The surface that the binder covered on the Holliday junction resolvase RusA, a prophage-encoded endonuclease from Pseudobacteriovorax antillogorgiicola, was made up of one face of a helix, the loops beside it and short stretches of strand. The binder was a helical miniprotein of 63 residues. All structures and binding changes described here came from a computational model's assessment of predicted interfaces, and none was measured.

Target sequence: MPDISFTVPVEPTPKNSTKWGRGRAYTPAKVRNAAQAIRDYIKENYRGAPLDGPLGLDVVYYRRRPASKRKSKVWADTKPDEDNYTKLFKDALEGILWTNDSRISDGRYRKMFTDGPGRIEFRLWQLQE

Starting binder: SVEAFVERLAAELPPEDRERFFEYFRLYLRLFAPDGSISPAMARFIPVTMRQIFESLLEERRQ

Folding the sequences together gives this model.
């Protein structure tokens, strides 16, 4: 039974709503680079096939705490929105960890500050019928 | 090298931010290269992550 955990050394990065470029679809370099870094890390550390579901996914997006924000503030309750972090994350790992993100039926997603490096911690497992 | 890249970015920060910047780098190494060996994947994305931290520190200063 697959039950997979990773800590990805990438600052959480949002994939916002589609930007309207003049005549061309585009993805900002910041978004492309973050997604590629996530893919590269997972490809080096995961040898299996993409899982076909049904899947559970539990993610914590650890944002680096700005120097001006005090340590009592644990929950990151400002923009970027959690669903934009998750959009980048799910899109980046399609074809690598899951065949399609629609296979994720049970998800938990949290945004938190960290005093360490920004990172994404997650657990992925096969749901039982 | 990754160390040279990080040192070059640190030199462009105000002195008061340089130690924090190096602390972030050392923490990444402790978490992801605990045996002192940097994998090819780490070498590719450390510059991305450290540039993000660099830009964030500059933005905080300007606030």

Each candidate was made from the best design so far, the incumbent, and compared with it. Substitutions always refer to the binder.

The first candidate carried R20N, in helix 2. The model could not place the starting binder on the target with confidence, so Arg20 had no assignable partner. Predicted affinity was essentially unchanged. The asparagine variant was just as uncertainly placed, and the starting design remained the incumbent.

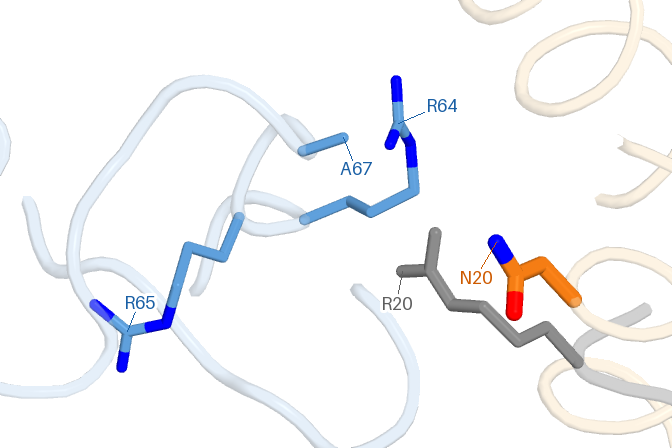
R20N near the target's Arg64, Arg65 and Ala67, with the old side chain in gray, the new one in orange and target residues in blue. Throughout, dashed lines are the polar contacts of just the one model drawn; the text follows the consensus of the predictions, so the two can differ.

E60R reversed a charge in helix 3, where Glu60 likewise had no dependable contacts. The substitution was predicted to impair binding and was dropped. With neither version reliably docked, the structures could not say why.

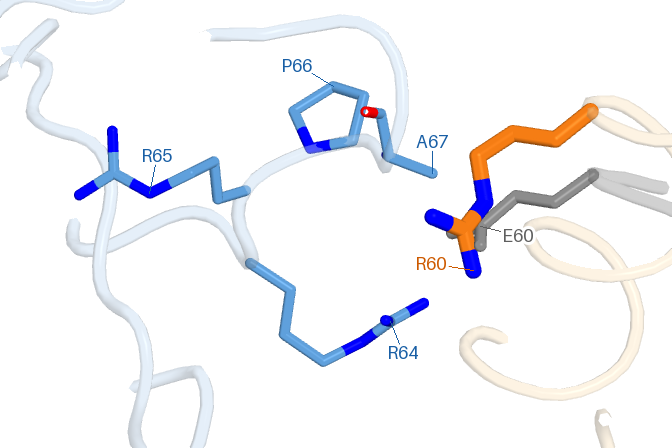
E60R with the target's Arg64, Arg65, Pro66 and Ala67.

E12Q replaced an acid in helix 1, also without a known partner, by its neutral amide. The modelled interface neither improved nor deteriorated appreciably. The binder's position stayed unresolved, and Glu12 was retained.

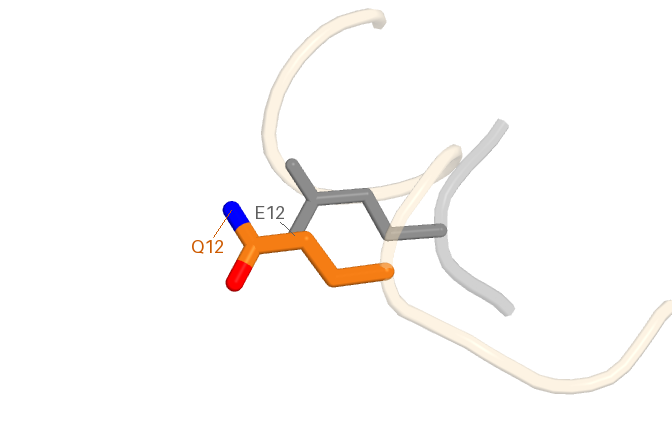
E12Q, with no target residue near enough to be drawn.

The next candidate combined L31M in helix 2 with Q52L and E55D in helix 3, still on a design whose contacts were undefined. Predicted affinity was much higher, and this became the incumbent. The binder now adopted a credible pose. Its Met31 lay against the target's Pro117 and Arg119, its Leu52 rested on the target's Glu11 and Lys30, and its Asp55 formed a salt bridge with that same lysine. Leucine can cover the aliphatic stems of charged side chains, and flexible methionine can mould itself to a proline ring, so better nonpolar packing together with a charge pair may have settled the binder. Because the substitutions arrived together, none could be credited alone.

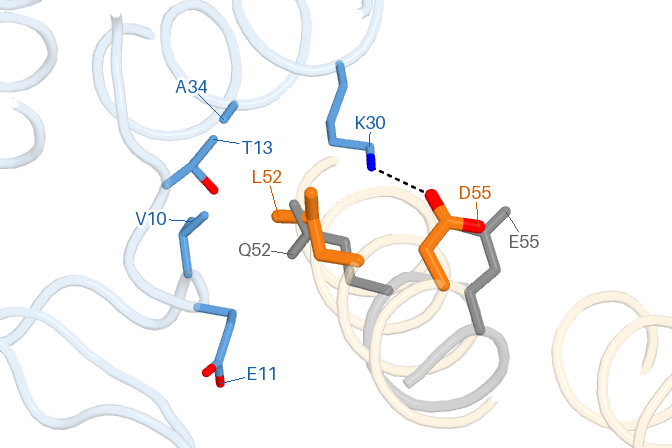
Q52L and E55D with the target's Val10, Glu11, Thr13, Lys30 and Ala34.

D55R then put a long, basic side chain in place of the aspartate that paired with the target's Lys30. The modelled interface deteriorated sharply, and the incumbent stood. Arg55 found no stable partner, and contacts shifted along the binder's helix 2, where Tyr24 left the target's Arg64 for Glu11, Pro117 and Gly118. Repulsion between the new arginine and Lys30 was the likely cause.

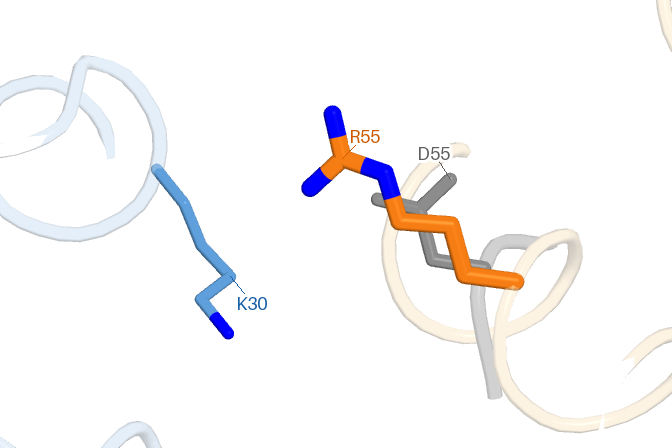
D55R beside the target's Lys30.

D55S exchanged the same salt-bridging aspartate for a small, neutral residue. This time predicted affinity stayed about level, so Asp55 was kept. Ser55 hydrogen-bonded to the target's Lys30, while the binder's Tyr24 and Tyr28 gained hydrogen bonds to the target backbone at Gly118 and Pro9, respectively. Taken together, the variants at position 55 suggested that a short polar partner for the lysine was sufficient and a negative charge optional.

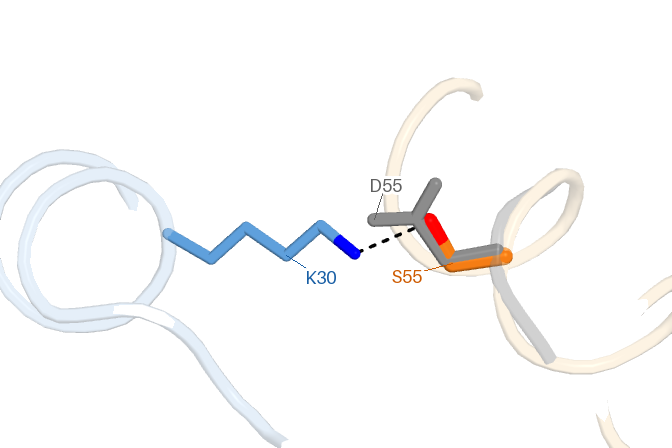
D55S beside the target's Lys30.

E60V revisited Glu60, which in the incumbent formed a salt bridge with the target's Arg64 and leaned on Pro66. It was predicted to impair binding severely and was discarded. Val60 kept no lasting contact, and the binder's Tyr24 and Leu52 lost their interactions with the target's Arg64 and Glu11. Valine cannot pair with arginine and is a poorer helix former than glutamate. A preference for an acid beside this basic loop would also fit the earlier result with E60R.

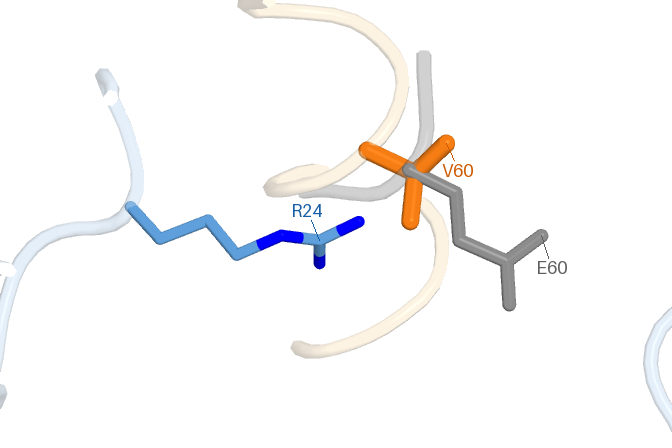
E60V with the target's Arg24, the old binder laid onto the new pose.

Y24F, F32L and E59T were tried together. In helix 2, Tyr24 had lain against the target's Arg64 and hydrogen-bonded to it, and Phe32 had covered Thr7 and Pro9. Glu59, in helix 3, only grazed the target's Arg24. Predicted affinity was far lower, and none of the three was kept. Phe24 still touched Arg64 but had no hydroxyl to bond with, Leu32 reached only Pro9, and Thr59 had no steady partner. Farther away, the binder's Arg44 lost its salt bridge to the target's Asp40. The losses were spread too widely to blame on one substitution.

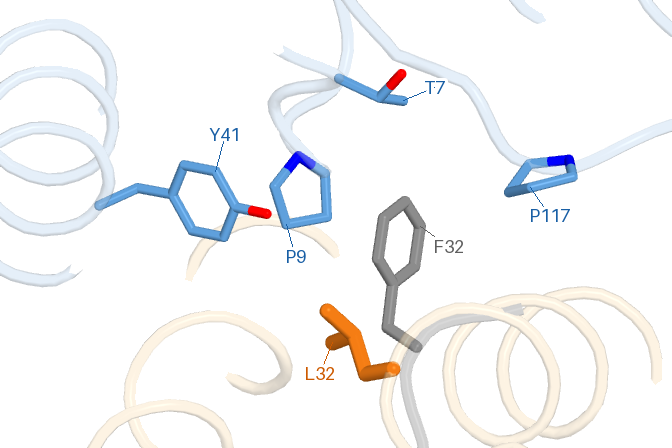
F32L with the target's Thr7, Pro9, Tyr41 and Pro117.

Another candidate joined P40F, F45Y and E59L, all in helix 3. Pro40 had brushed the target's Glu44, Phe45 had sat on Pro9 and Tyr41, and Glu59 had its marginal contact with Arg24. The modelled interface deteriorated, and the set was dropped. Tyr45 preserved the phenylalanine's contacts and added the target's Ala37, whereas Phe40 and Leu59 engaged nothing consistently. Leaving two hydrophobic side chains without partners may have been costly, as may bringing a hydroxyl into a largely nonpolar contact, but these effects could not be separated.

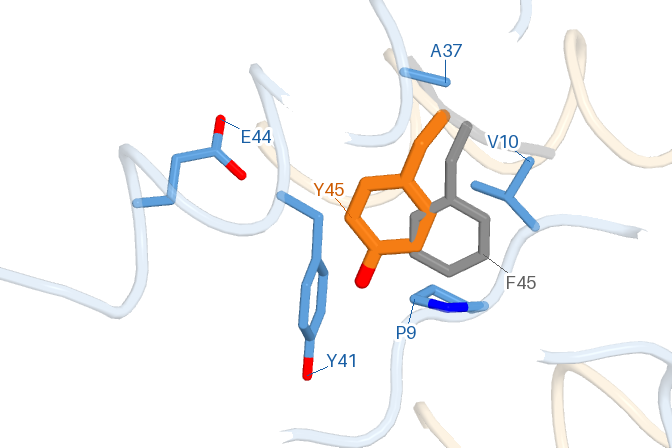
F45Y with the target's Pro9, Val10, Ala37, Tyr41 and Glu44.

V48N altered a valine in helix 3 that fitted against Asn33 and Ala37 on the target's helix. A large drop in predicted affinity followed, and Val48 stayed. Asn48 only skimmed those residues, and the salt bridge from the binder's Arg44 to the target's Asp40 disappeared. A polar amide was probably a poor match for the methyl group of Ala37.

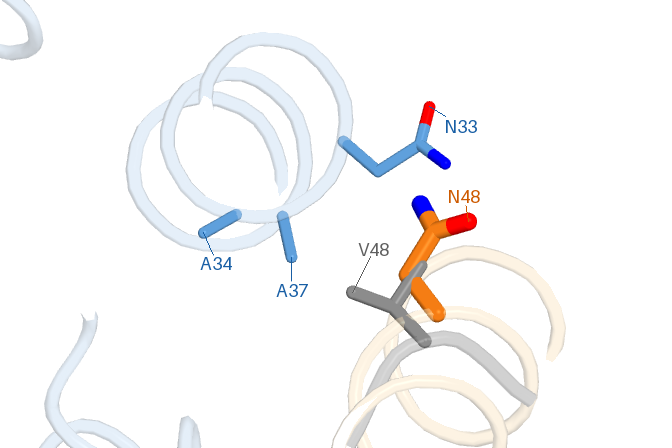
V48N facing the target's Asn33, Ala34 and Ala37.

V48I lengthened that valine by one carbon, at the same contact with the target's Asn33 and Ala37. It too was predicted to impair binding heavily and was rejected. Ile48 touched Asn33 but no longer Ala37, which met the binder's Phe45 instead. Hydrophobicity alone was evidently not enough. Both results suggested a close fit between the helices that called for valine's size as well as its nonpolar character.

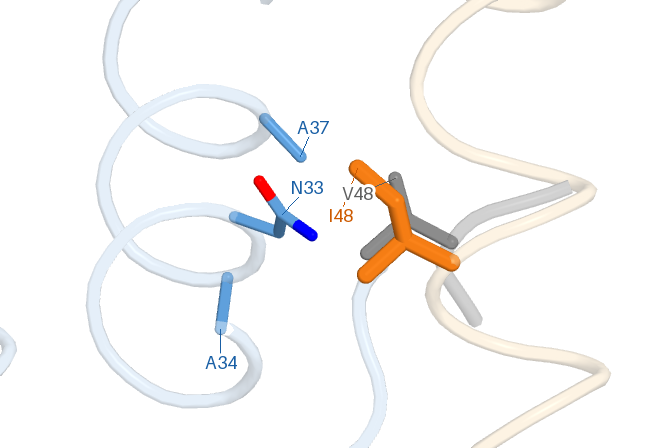
V48I facing the target's Asn33, Ala34 and Ala37.

R44A, T49G and E59L came next, all in helix 3. Arg44 had formed salt bridges with the target's Asp40 and Glu44, Thr49 had hydrogen-bonded to the backbone of Glu11, and Glu59 lay at the fringe near the target's Arg24. The modelled interface deteriorated greatly, leaving the incumbent in place. The binder could no longer be docked with any certainty. Removing polar anchors while putting a flexible glycine in mid-helix was a plausible explanation, although the share of each substitution was unknown.

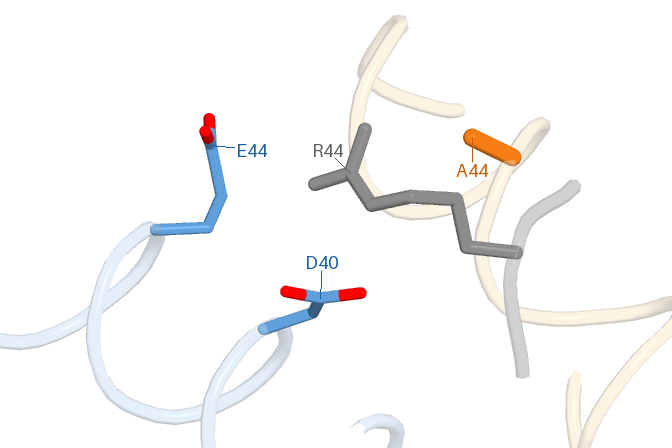
R44A with the target's Asp40 and Glu44.

L57K introduced a positive charge in helix 3 where leucine had rested against the target's Arg64. Predicted affinity fell steeply, and the leucine was retained. Lys57 held no stable contact, and the binder also lost the Tyr24 hydrogen bond to Arg64 and the Asp55 salt bridge to Lys30. The lysine was probably repelled by the arginine that leucine had been able to lie against.

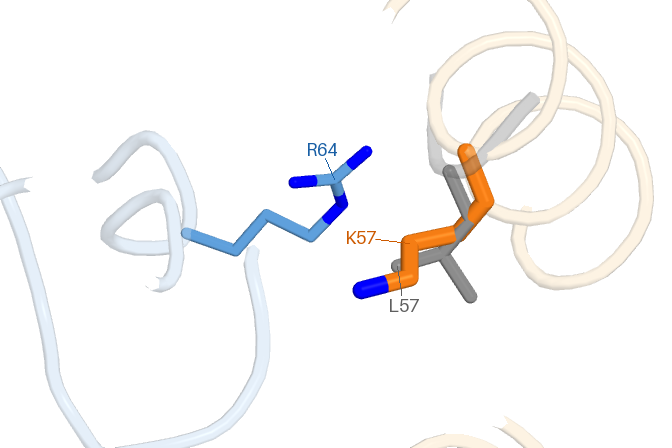
L57K beside the target's Arg64.

F32A removed the aromatic ring in helix 2 that covered the target's Thr7 and Pro9. The substitution was predicted to improve binding, and this candidate became the incumbent. Ala32 itself made only a glancing contact with the target's Tyr41, but its neighbours rearranged. The binder's Met31 moved from Pro117 to Pro9, and its Tyr24 settled on Gly116 and Pro117 while giving up the hydrogen bond to Arg64. The smaller side chain may have let helix 2 seat more comfortably. The earlier leucine at this position offered no clean comparison, since it came with other substitutions.

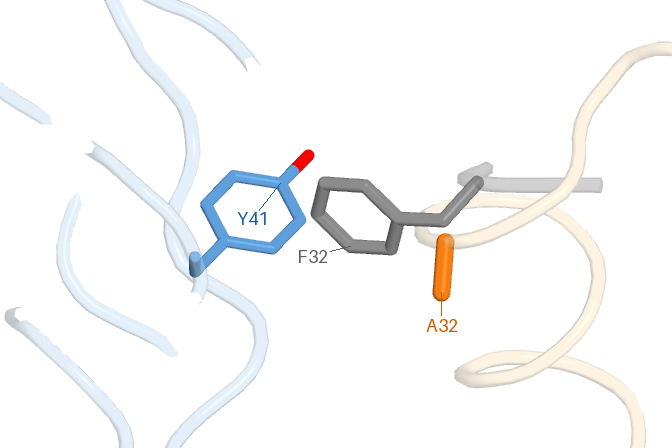
F32A with the target's Tyr41, the old binder laid onto the new pose.

S56R replaced a serine in helix 3 that hydrogen-bonded to the target's Arg64 through both side chain and backbone. Predicted affinity was much lower, so the incumbent was unchanged. Arg56 ended up near the target's Arg63 without the serine's bonds, and the binder's Ile53 and Leu57 came away from Pro117 and Arg64. Once again, a positive charge aimed at a basic patch appeared to be the problem.

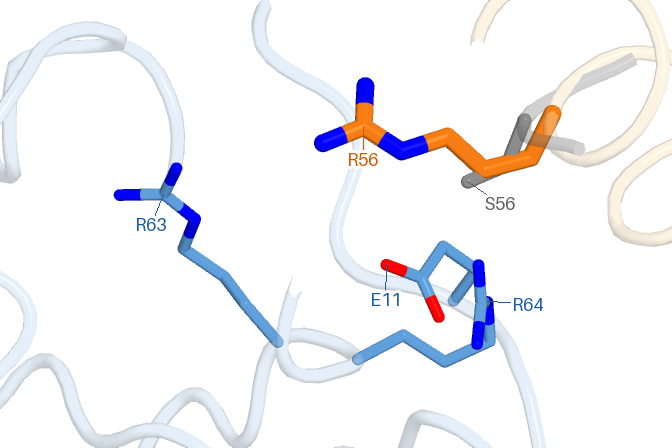
S56R with the target's Glu11, Arg63 and Arg64.

S56Q put a longer, neutral amide in place of the same serine and its bonds to the target's Arg64. The modelled interface improved, and the substitution was carried forward. Gln56 hydrogen-bonded to both Arg64 and Glu11 of the target and also lay against the glutamate. An amide can both donate and accept hydrogen bonds, so it probably suited this oppositely charged pair, offering more reach than serine without arginine's charge. That apparently outweighed the loss of the binder's Leu57 contact with Arg64 and its Glu60 hydrogen bond to the backbone of Ala67.

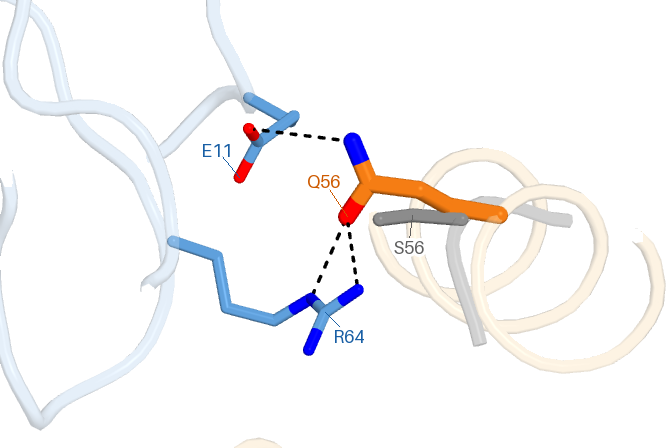
S56Q with the target's Glu11 and Arg64.

That candidate was the best overall. It carried L31M, F32A, Q52L, E55D and S56Q, had a confidently modelled interface, and was predicted to bind far better than the starting design.

Final binder: SVEAFVERLAAELPPEDRERFFEYFRLYLRMAAPDGSISPAMARFIPVTMRLIFDQLLEERRQ

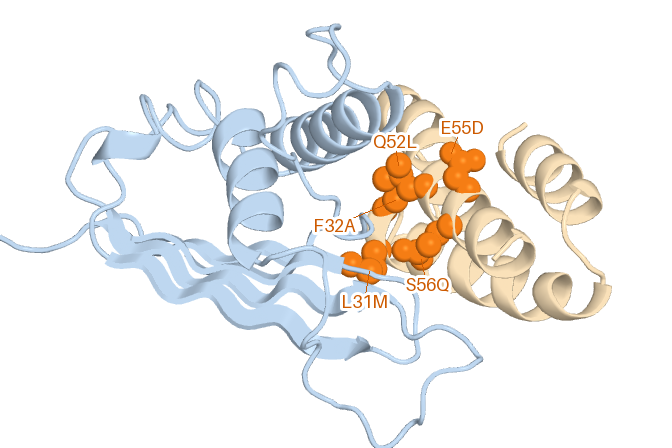
The final complex, with the target in pale blue, the binder in pale orange and the side chains that differ from the start as orange spheres.

Overall, the predictions favored a binder that laid aromatic and aliphatic side chains over the target's Pro9 and its Gly116 to Gly118 loop. Binder residues Tyr24, Leu27, Tyr28, Met31 and Ile53 did this in the final model, with a small alanine preferred to phenylalanine at position 32. Along the target's helix, the binder's Met42 and Phe45 covered Tyr41, Leu52 met Ala34, and position 48, against Asn33, favored valine over either a larger or a polar residue. Around the target's Arg64 and Glu11, the predictions favored glutamine at binder position 56 and glutamate at 60, while Thr49 bonded to the target backbone at Pro9. Position 55 accepted aspartate or serine, although its link to Lys30 was not among the final model's contacts, and Tyr24 did not need its hydrogen bond to Arg64. The clearest thing to avoid was positive charge at binder positions 55, 56, 57 and 60, near the target's Lys30, Arg63 and Arg64, where each basic substitution lowered predicted affinity.